# Stepwise substitutions in a minibinder against a bacterial ABC system component

The target is the middle component of a bacterial three-component ABC system.

Target sequence: MTAWHERAHEERHLLNPAFCSVLLWQAGKGSFENFNSPRISLSFNEAFLILPLVLHQKTRNSLPSRLISSFPVWINDNPLVVESLPQLASSLVPYTKAAIIFGETGELFRFKGDEMLIILEREPDIRAMVRKTSNEVQQCMKKAHFLGKWFTHTGSPETIFTLLGIRP

Starting minibinder sequence: MKKELDFKEIKEFYKVSESLSKYFKKLLEAFLKLKKSGNFNYKNVLKEIAKIVAEIFEEEGEEEAKKVAKFLIQIAFTLAFYLEGEQ

Predicted complex (target, then binder):
């Protein structure tokens, strides 16, 4: 929170619960589009990984653009990012909670049986909104979408957390 | 300040998220009404939060009400803080 507060004026607009709920929708959309994987939905726990990987500029910029870049290899190549991730994720829990509730209330998605179910009918409005946003917001949207596809491509939610060194 | 994700708390949040959305909708409507009338300030924000918390304790069993109210208060302050900063 202290680090976010020190950059808060520039990055506070990114902590908007409505914007963050759209980031979660983007991740769910990416996971849904990965038809060749063993799953096509994010778990509830994985929703808590999206904001910390996307909102922090250095972390966001470290993410690859293509699935050919494997998640385990990225973890090995980015030890400082992965080492800092648990604390960054913890600091963003209030914002992830708000984004989840805002998105469910706004009918962007719902969680059923631990699976994130996006509401595809919202896509035209979301696409129109995104086209009018800054480059930074568009990059956040792209990386959130990629994360969703990356996680389901990589494996189960348990595999994702194990690779990140994050255990309940 | 926690140094890592608290999955026990996250699981509790998941269990009440659907019920929480009902009360959040009422809270959001109340905050938007305050903004329209020019009365969006900490005194009135706290008053609206207290009204919804009282409603939770009237409608839910005691143990469920404690959980829902805890999470509602957290989300309400996150929302209020953001809405104040975006004026």
């Amino acid at each position: 929170m202290t680090a976010w507060h020190e950059r808060a004026h520039e990055e506070r607009h990114l902590l908007n619960p409505a914007f963050c709920s759209v980031l979660l929708w983007q991740a769910g959309k990416g996971s849904f589009e990965n038809f060749n994987s063993p799953r096509i939905s994010l778990s509830f726990n994985e929703a808590f990984l999206i904001l910390p990987l996307v909102l922090h500029q250095k972390t966001r910029n470290s993410l690859p653009s293509r699935l050919i870049s494997s998640f385990p290899v990225w973890i090995n190549d980015n030890p400082l990012v992965v080492e800092s991730l648990p604390q960054l994720a913890s600091s963003l829990v209030p914002y992830t909670k708000a984004a989840i509730i805002f998105g469910e209330t706004g009918e962007l998605f719902r969680f059923k049986g631990d699976e994130m179910l996006i509401i595809l009918e919202r896509e035209p409005d979301i696409r129109a909104m995104v086209r009018k946003t800054s480059n930074e917001v568009q990059q956040c949207m792209k990386k959130a979408h990629f994360l969703g596809k990356w996680f389901t491509h990589t494996g189960s939610p348990e595999t994702i957390f194990t690779l990140l060194g994050i255990r309940p | 300040m926690k140094k890592e994700l608290d999955f026990k708390e996250i699981k509790e949040f998941y269990k009440v998220s659907e019920s929480l959305s009902k009360y959040f909708k009422k809270l959001l409507e109340a905050f938007l009404k305050l903004k329209k009338s020019g009365n969006f300030n900490y005194k009135n924000v706290l008053k609206e939060i207290a009204k919804i918390v009282a409603e939770i304790f009237e409608e839910e069993g005691e143990e469920e009400a404690k959980k829902v109210a805890k999470f509602l208060i957290q989300i309400a302050f996150t929302l209020a803080f953001y809405l104040e900063g975006e004026q």

All structures and binding outcomes described here are computed predictions, not measurements.

## 1. Mutant L20->I

For L20->I, the model expects binding to hold. Position 20 lies in the binder's first helix, where leucine rests against target I101. Isoleucine is equally large and similarly hydrophobic, and it keeps that contact, so the exact branching seems to matter little here. The starting design remains the parent sequence.

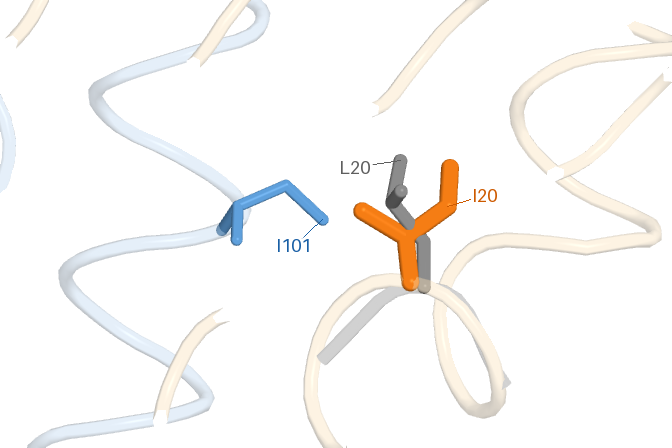
Binder substitution L20->I beside target I101, with the old side chain in gray, the new one in orange and the target residue in blue. Only one of the repeated predictions is pictured each time, with dashes for its possible hydrogen bonds; the description keeps to bonds found in a majority of the models.

## 2. Mutant Q74->M

Built from the parent sequence, the Q74->M mutant is predicted to be the weaker binder. In the binder's third helix, Q74 forms a hydrogen bond with target K97, whereas methionine finds no lasting contact. The likely cost is that a charged lysine loses a polar partner. Glutamine stays.

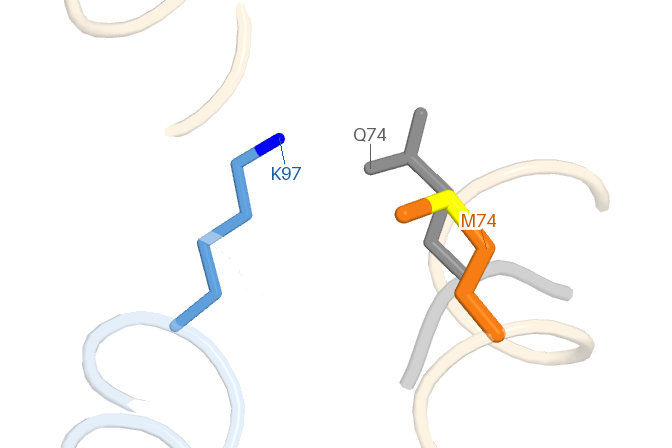
Binder substitution Q74->M beside target K97.

## 3. Mutant F7->K

In the prediction, the F7->K mutant looks like a far worse binder than the parent sequence. F7, in the binder's first helix, nestles among target N45, F161, I166, R167 and P168. With lysine there, the model cannot place the binder reliably, so there are no new contacts to interpret. A flexible, positive side chain is probably a poor replacement for a ring among nonpolar groups and an arginine. The substitution is dropped.

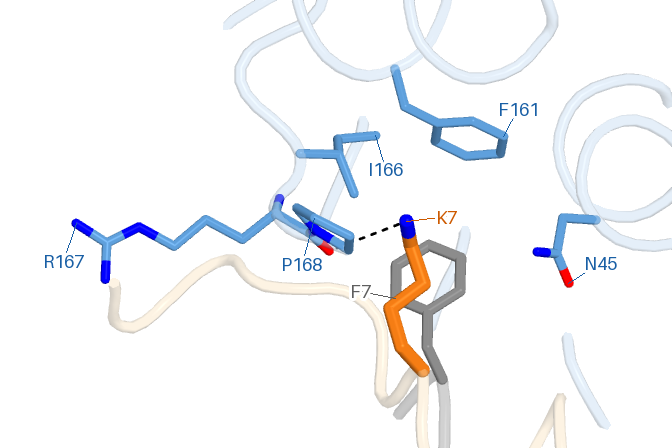
Binder substitution F7->K with target N45, F161, I166, R167 and P168.

## 4. Mutant T78->I

Put simply, T78->I is predicted to make this binder stick more tightly. Threonine in the binder's third helix touches target Y95 and A98. Isoleucine keeps these contacts and also reaches target P17 and P94, although binder L5 loses touch with target F48. Trading a hydroxyl for more hydrocarbon plausibly suits this largely nonpolar patch. The mutant becomes the parent sequence.

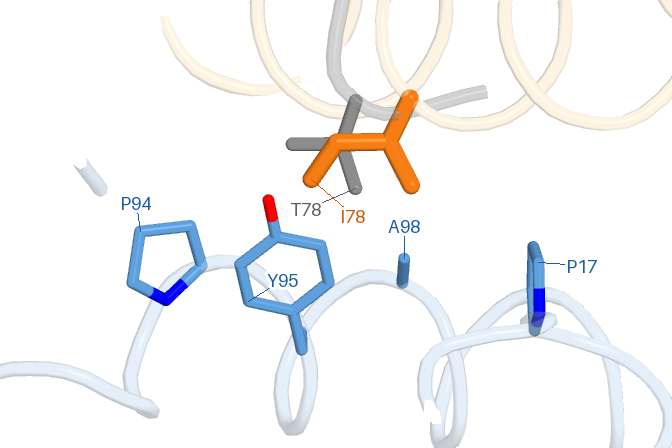
Binder substitution T78->I with target P17, P94, Y95 and A98.

## 5. Mutant F24->Y

Incorporating F24->Y is expected to boost affinity. Either ring, projecting from the binder's first helix, lies against target I101, F102 and T105. Elsewhere, binder Y82 gains a contact with target A18. The added hydroxyl shows no hydrogen bond to the target, so the local contacts do not explain the gain. Y24 joins I78 in the parent sequence.

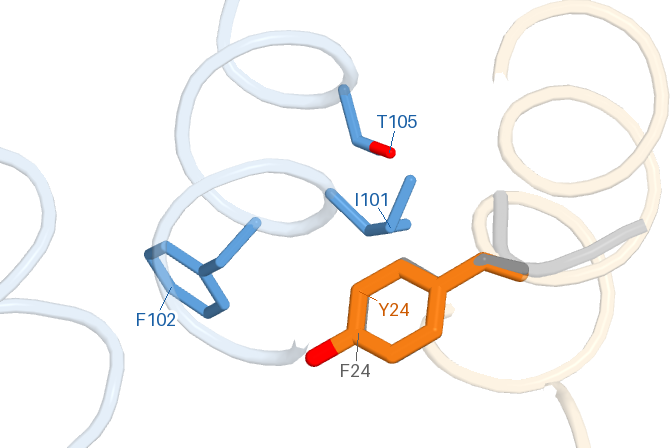
Binder substitution F24->Y with target I101, F102 and T105.

## 6. Mutant S21->V, Q74->E

Compared with the parent sequence, the mutant carrying S21->V and Q74->E has better predicted binding. In the binder's first helix, S21 donates a hydrogen bond to target E104; valine gives this up and instead sits against target I101 and E104. In the third helix, binder position 74 stays in contact with target P94, while its hydrogen bond to target K97 becomes a salt bridge.

Added nonpolar contact and charge pairing could each help, and the latter fits the earlier setback with methionine. Neither substitution is tested alone, so the credit cannot be assigned. Both are carried forward.

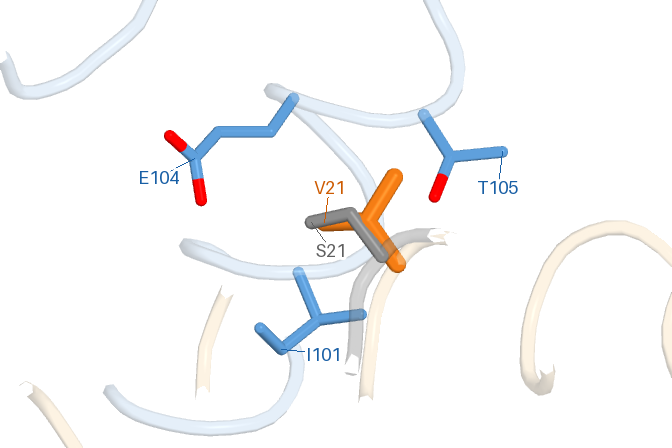
Binder substitution S21->V with target I101, E104 and T105.

## 7. Mutant E84->D

With E84->D, the model expects binding to stay about level. Neither acidic side chain at this third-helix position makes a persistent contact with the target, which may be why shortening it matters little. Binder F81 loses its contact with target R12 at no evident cost. The parent sequence is unchanged.

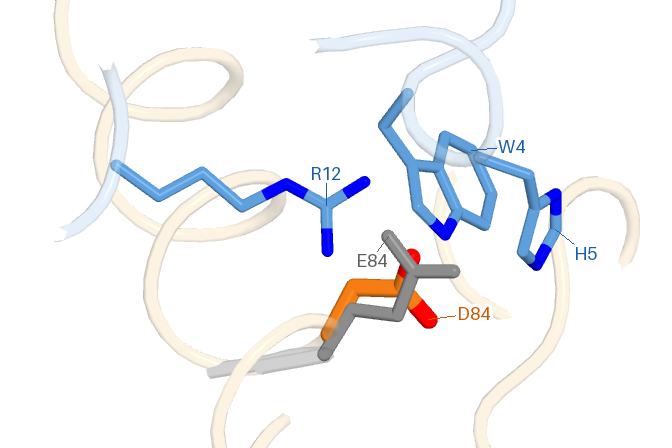
Binder substitution E84->D with target W4, H5 and R12.

## 8. Mutant S17->Y, V21->R

Adding S17->Y and V21->R to the parent sequence yields a weaker predicted binder. Both lie in the first helix. Binder S17 only grazes target I101 and E104, whereas tyrosine presses on target I100, I101 and E104 and forms a hydrogen bond with E104. Binder R21 keeps the contacts that valine makes.

Elsewhere, binder F13 loses target I101, and the backbone hydrogen bond between binder K3 and target Q87 disappears. Binder Y14 gains target G113 but loses its hydrogen bond to the backbone of target D114. The extra bulk may unsettle neighboring interactions, although the two substitutions cannot be separated. Neither is kept.

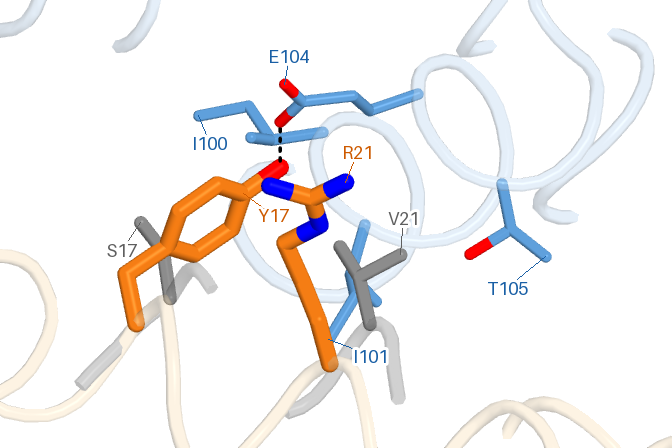
Binder substitutions S17->Y and V21->R with target I100, I101, E104 and T105.

## 9. Mutant F13->G, F81->I

As modelled, the mutant with F13->G and F81->I looks like a far worse binder than the parent sequence. From the first helix, binder F13 fits among target F44, F48, K97, I100 and I101, and glycine keeps none of these contacts. In the third helix, binder I81 retains the contact of F81 with target W4 but not with target R12.

Binder F7 also exchanges target I166 and R167 for F48, and the backbone bond from binder K3 is lost. New contacts from binder I10 and K11, to target V93 and F44 respectively, do not compensate. Emptying the F13 site is the likeliest cause, especially as glycine also destabilizes helices, but this pair cannot prove it. Both substitutions are discarded.

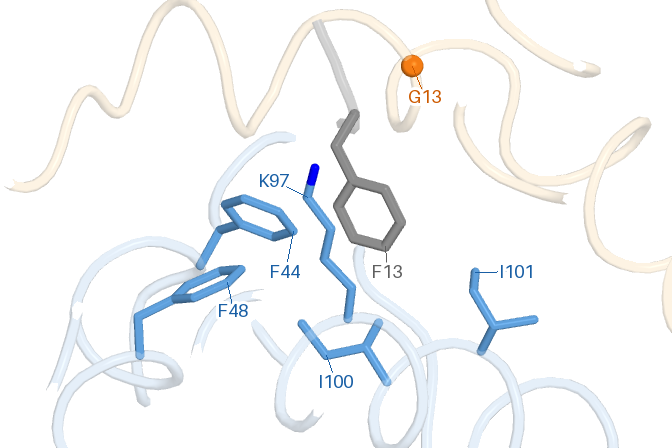
Binder substitution F13->G with target F44, F48, K97, I100 and I101.

## 10. Mutant F77->W

In short, F77->W is predicted to leave the binder sticking much as before. F77, in the binder's third helix, only brushes target M1, and the larger tryptophan settles on no target residue. The position appears peripheral to the interface, and the parent sequence keeps phenylalanine.

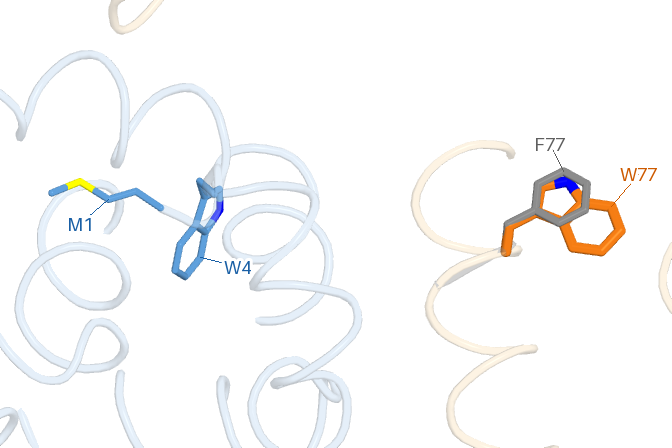
Binder substitution F77->W with target M1 and W4.

## 11. Mutant F13->L

Incorporating F13->L is expected to reduce affinity sharply. Leucine maintains none of the ring's contacts with target F44, F48, K97, I100 and I101, and the binder shifts on the target. Binder K3 loses its backbone bond to target Q87, binder F7 loses target I166, and binder L79 loses target F102.

This mutant isolates position 13 and suggests that hydrophobicity alone is insufficient: the site seems to need the reach and flat shape of the ring. F13 stays.

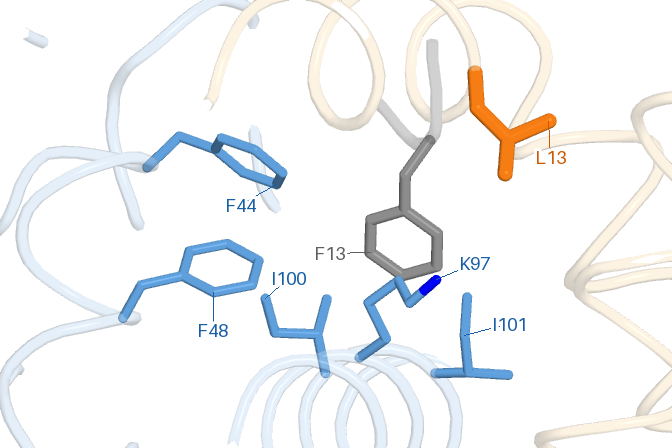
Binder substitution F13->L with target F44, F48, K97, I100 and I101.

## 12. Mutant L5->A, Y82->F

Weighed against the parent sequence, the mutant with L5->A and Y82->F has worse computed binding. L5, in the binder's opening loop, touches target A89, a contact that alanine loses. In the third helix, binder F82 still lies against target L15, N16 and P17, but lacks the hydroxyl that bonds to the L15 backbone.

The backbone hydrogen bonds from binder K3 and E4 to target Q87 and S90 also vanish, as does the contact of binder F7 with target N45. A loosened loop, the missing hydroxyl or both could be responsible. Neither substitution is kept.

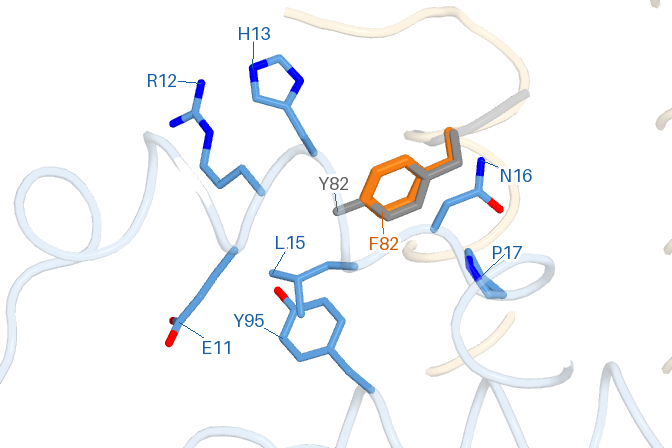
Binder substitution Y82->F with target residues including R12, L15, N16, P17 and Y95.

## 13. Mutant F7->W, N41->G

For F7->W together with N41->G, the model expects little change in binding. Binder W7 preserves the contacts with target N45, F161, I166, R167 and P168 and adds a hydrogen bond to the R167 backbone. Binder L5 also reaches target S90. Position 41, in a binder loop, has no stable target contact before or after. The site around position 7 seems to accept a larger aromatic ring, but the pair brings no clear benefit and the parent sequence stands.

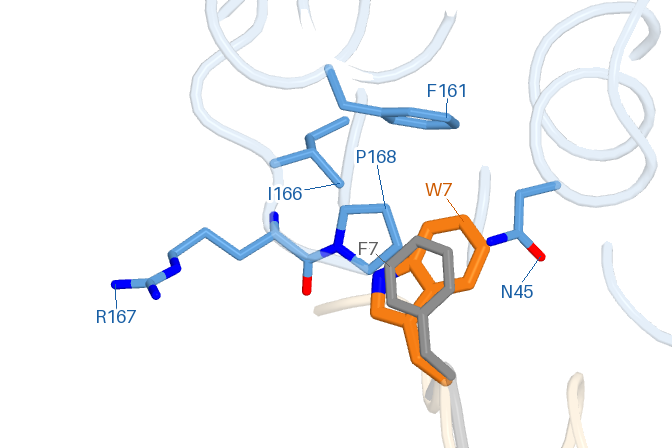
Binder substitution F7->W with target N45, F161, I166, R167 and P168.

## 14. Mutant I10->V

Derived from the parent sequence, the I10->V mutant is modelled as the weaker binder. Valine at this first-helix position still touches target F44 and F48, but it is a carbon smaller. Binder K3 and E4 lose their backbone hydrogen bonds to target Q87 and S90, while binder Y14 gains target G113. A looser fit against the aromatic rings may change how the nearby loop sits. Isoleucine is retained.

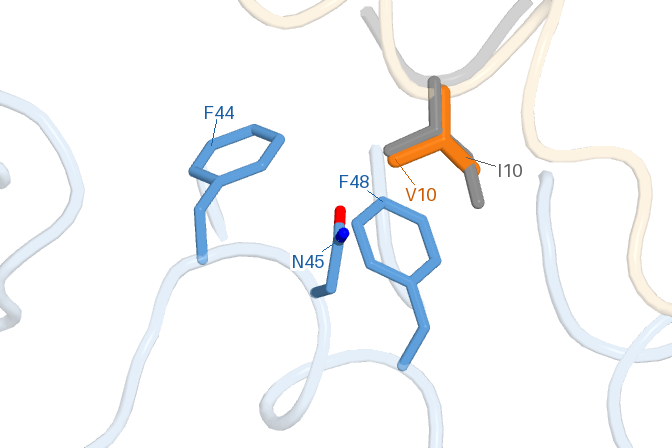
Binder substitution I10->V with target F44, N45 and F48.

## 15. Mutant Y42->E, E84->L

To the model, the mutant with Y42->E and E84->L looks like neither a better nor a worse binder than the parent sequence. Neither original residue holds a target contact. Now binder E42, in the second helix, touches target W4, and binder L84, in the third, touches target W4 and A8. Binder F81 loses target R12. Extra contacts in this region seem to add little, and neither substitution is adopted.

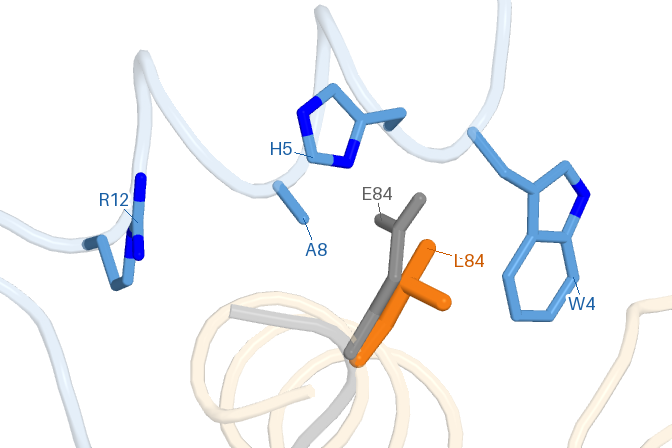
Binder substitution E84->L with target W4, H5, A8 and R12.

## 16. Mutant Y14->M, L28->Y

Put simply, Y14->M with L28->Y leaves the predicted grip on the target about the same. Both sit in the first helix. Binder M14 keeps the contact with target F44 but gives up tyrosine's hydrogen bond to the backbone of target D114. Binder position 28 goes from skimming target T105 to skimming target F102, and binder L5 regains target F48. The hydrogen bond appears dispensable, at least in this combination. The parent sequence stays as it is.

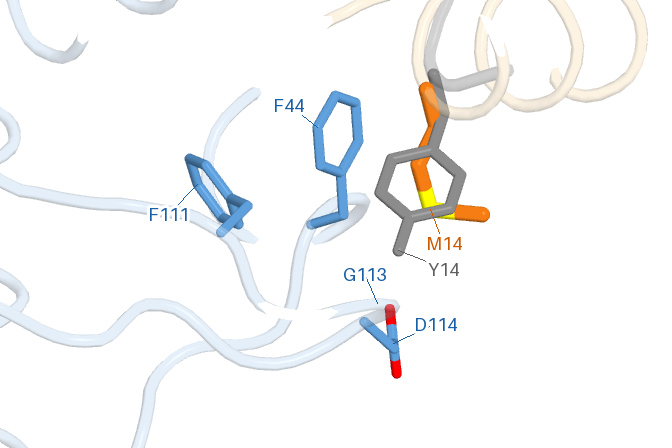
Binder substitution Y14->M with target F44, F111, G113 and D114.

## 17. Mutant F81->Y, Y82->F

Set against the parent sequence, the mutant with F81->Y and Y82->F has roughly equivalent predicted binding. In effect, a hydroxyl moves between adjacent rings in the third helix. Binder Y81 forms a hydrogen bond with target R12 and loses target W4. Binder F82 gives up the bond to the backbone of target L15, but still rests on target L15, N16 and P17 and adds R12. Gains and losses may cancel, or the hydroxyls may matter little. Neither substitution is carried forward.

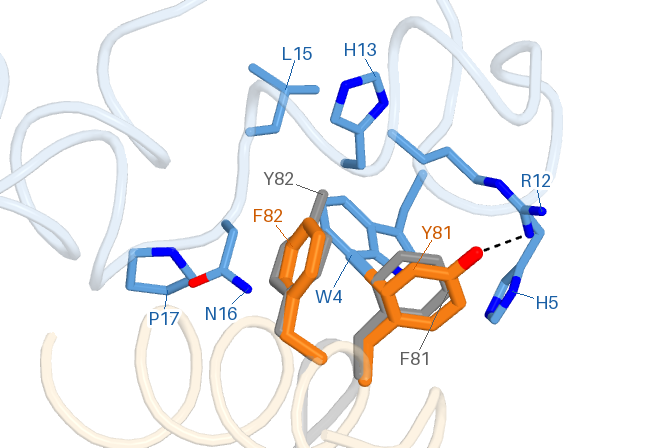
Binder substitutions F81->Y and Y82->F with target residues including W4, R12, L15, N16 and P17.

## 18. Mutant F7->W, F13->M

Incorporating F7->W and F13->M is expected to reduce affinity greatly. In the parent sequence, binder F7 sits by target F161 and P168, and binder F13 spans from target F44 and F48 to I101. The mutant has no dependable bound arrangement from which to read contacts. Because W7 is tolerated in mutant 13 and L13 is not tolerated in mutant 11, losing the F13 ring is the more probable cause. Both substitutions are dropped.

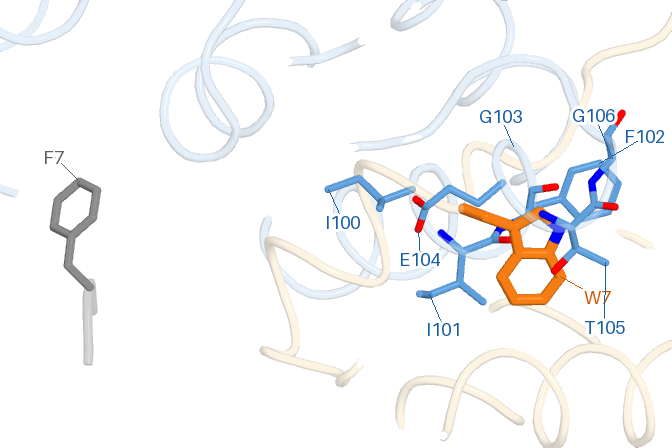
Binder substitution F7->W, with the mutant laid onto the parent sequence's pose and target residues I100 through G106 drawn.

## The final design

The best design overall is mutant 6, which carries S21->V, F24->Y, Q74->E and T78->I. It is predicted to bind far better than the starting design, and its interface is modelled with confidence.

Final sequence: MKKELDFKEIKEFYKVSESLVKYYKKLLEAFLKLKKSGNFNYKNVLKEIAKIVAEIFEEEGEEEAKKVAKFLIEIAFILAFYLEGEQ

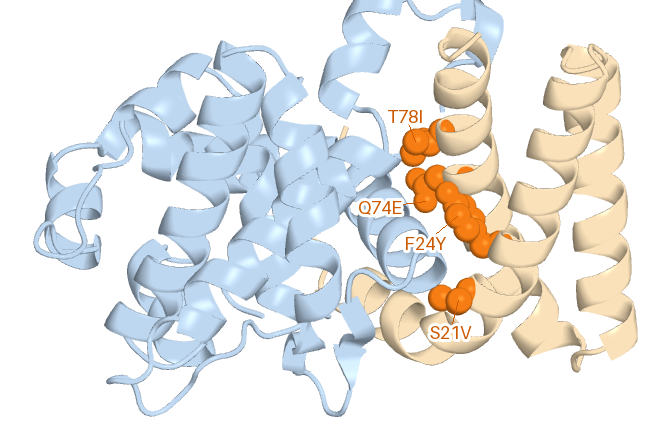
The whole final complex, with the target in pale blue, the binder in pale orange and the side chains that differ from the start as orange spheres.

## What this target wants from a binder

The predictions favor large hydrophobic anchors along the binder's first helix. They call for phenylalanine at position 13, between target F44, F48 and I101, and for isoleucine over valine at position 10. Position 7 suits an aromatic ring, either phenylalanine or apparently tryptophan. Further along, leucine and isoleucine serve equally at position 20, and tyrosine is preferred to phenylalanine at 24.

In the third helix, the predictions favor isoleucine over threonine at position 78, facing target P17, P94, Y95 and A98. They also favor a polar partner for target K97 at binder position 74, where glutamate, introduced together with valine at 21, gives the best result.

The changes to avoid are removing the ring at binder position 13, placing lysine at 7, shrinking 10, putting methionine at 74, enlarging 17 and 21 together, and combining L5->A with Y82->F. Several mutants with weaker predicted binding lose the backbone bond between binder K3 and target Q87, so the seating of that loop is worth watching, whether as cause or symptom. The substitutions tried near target W4 bring no predicted gain, even when they add contacts.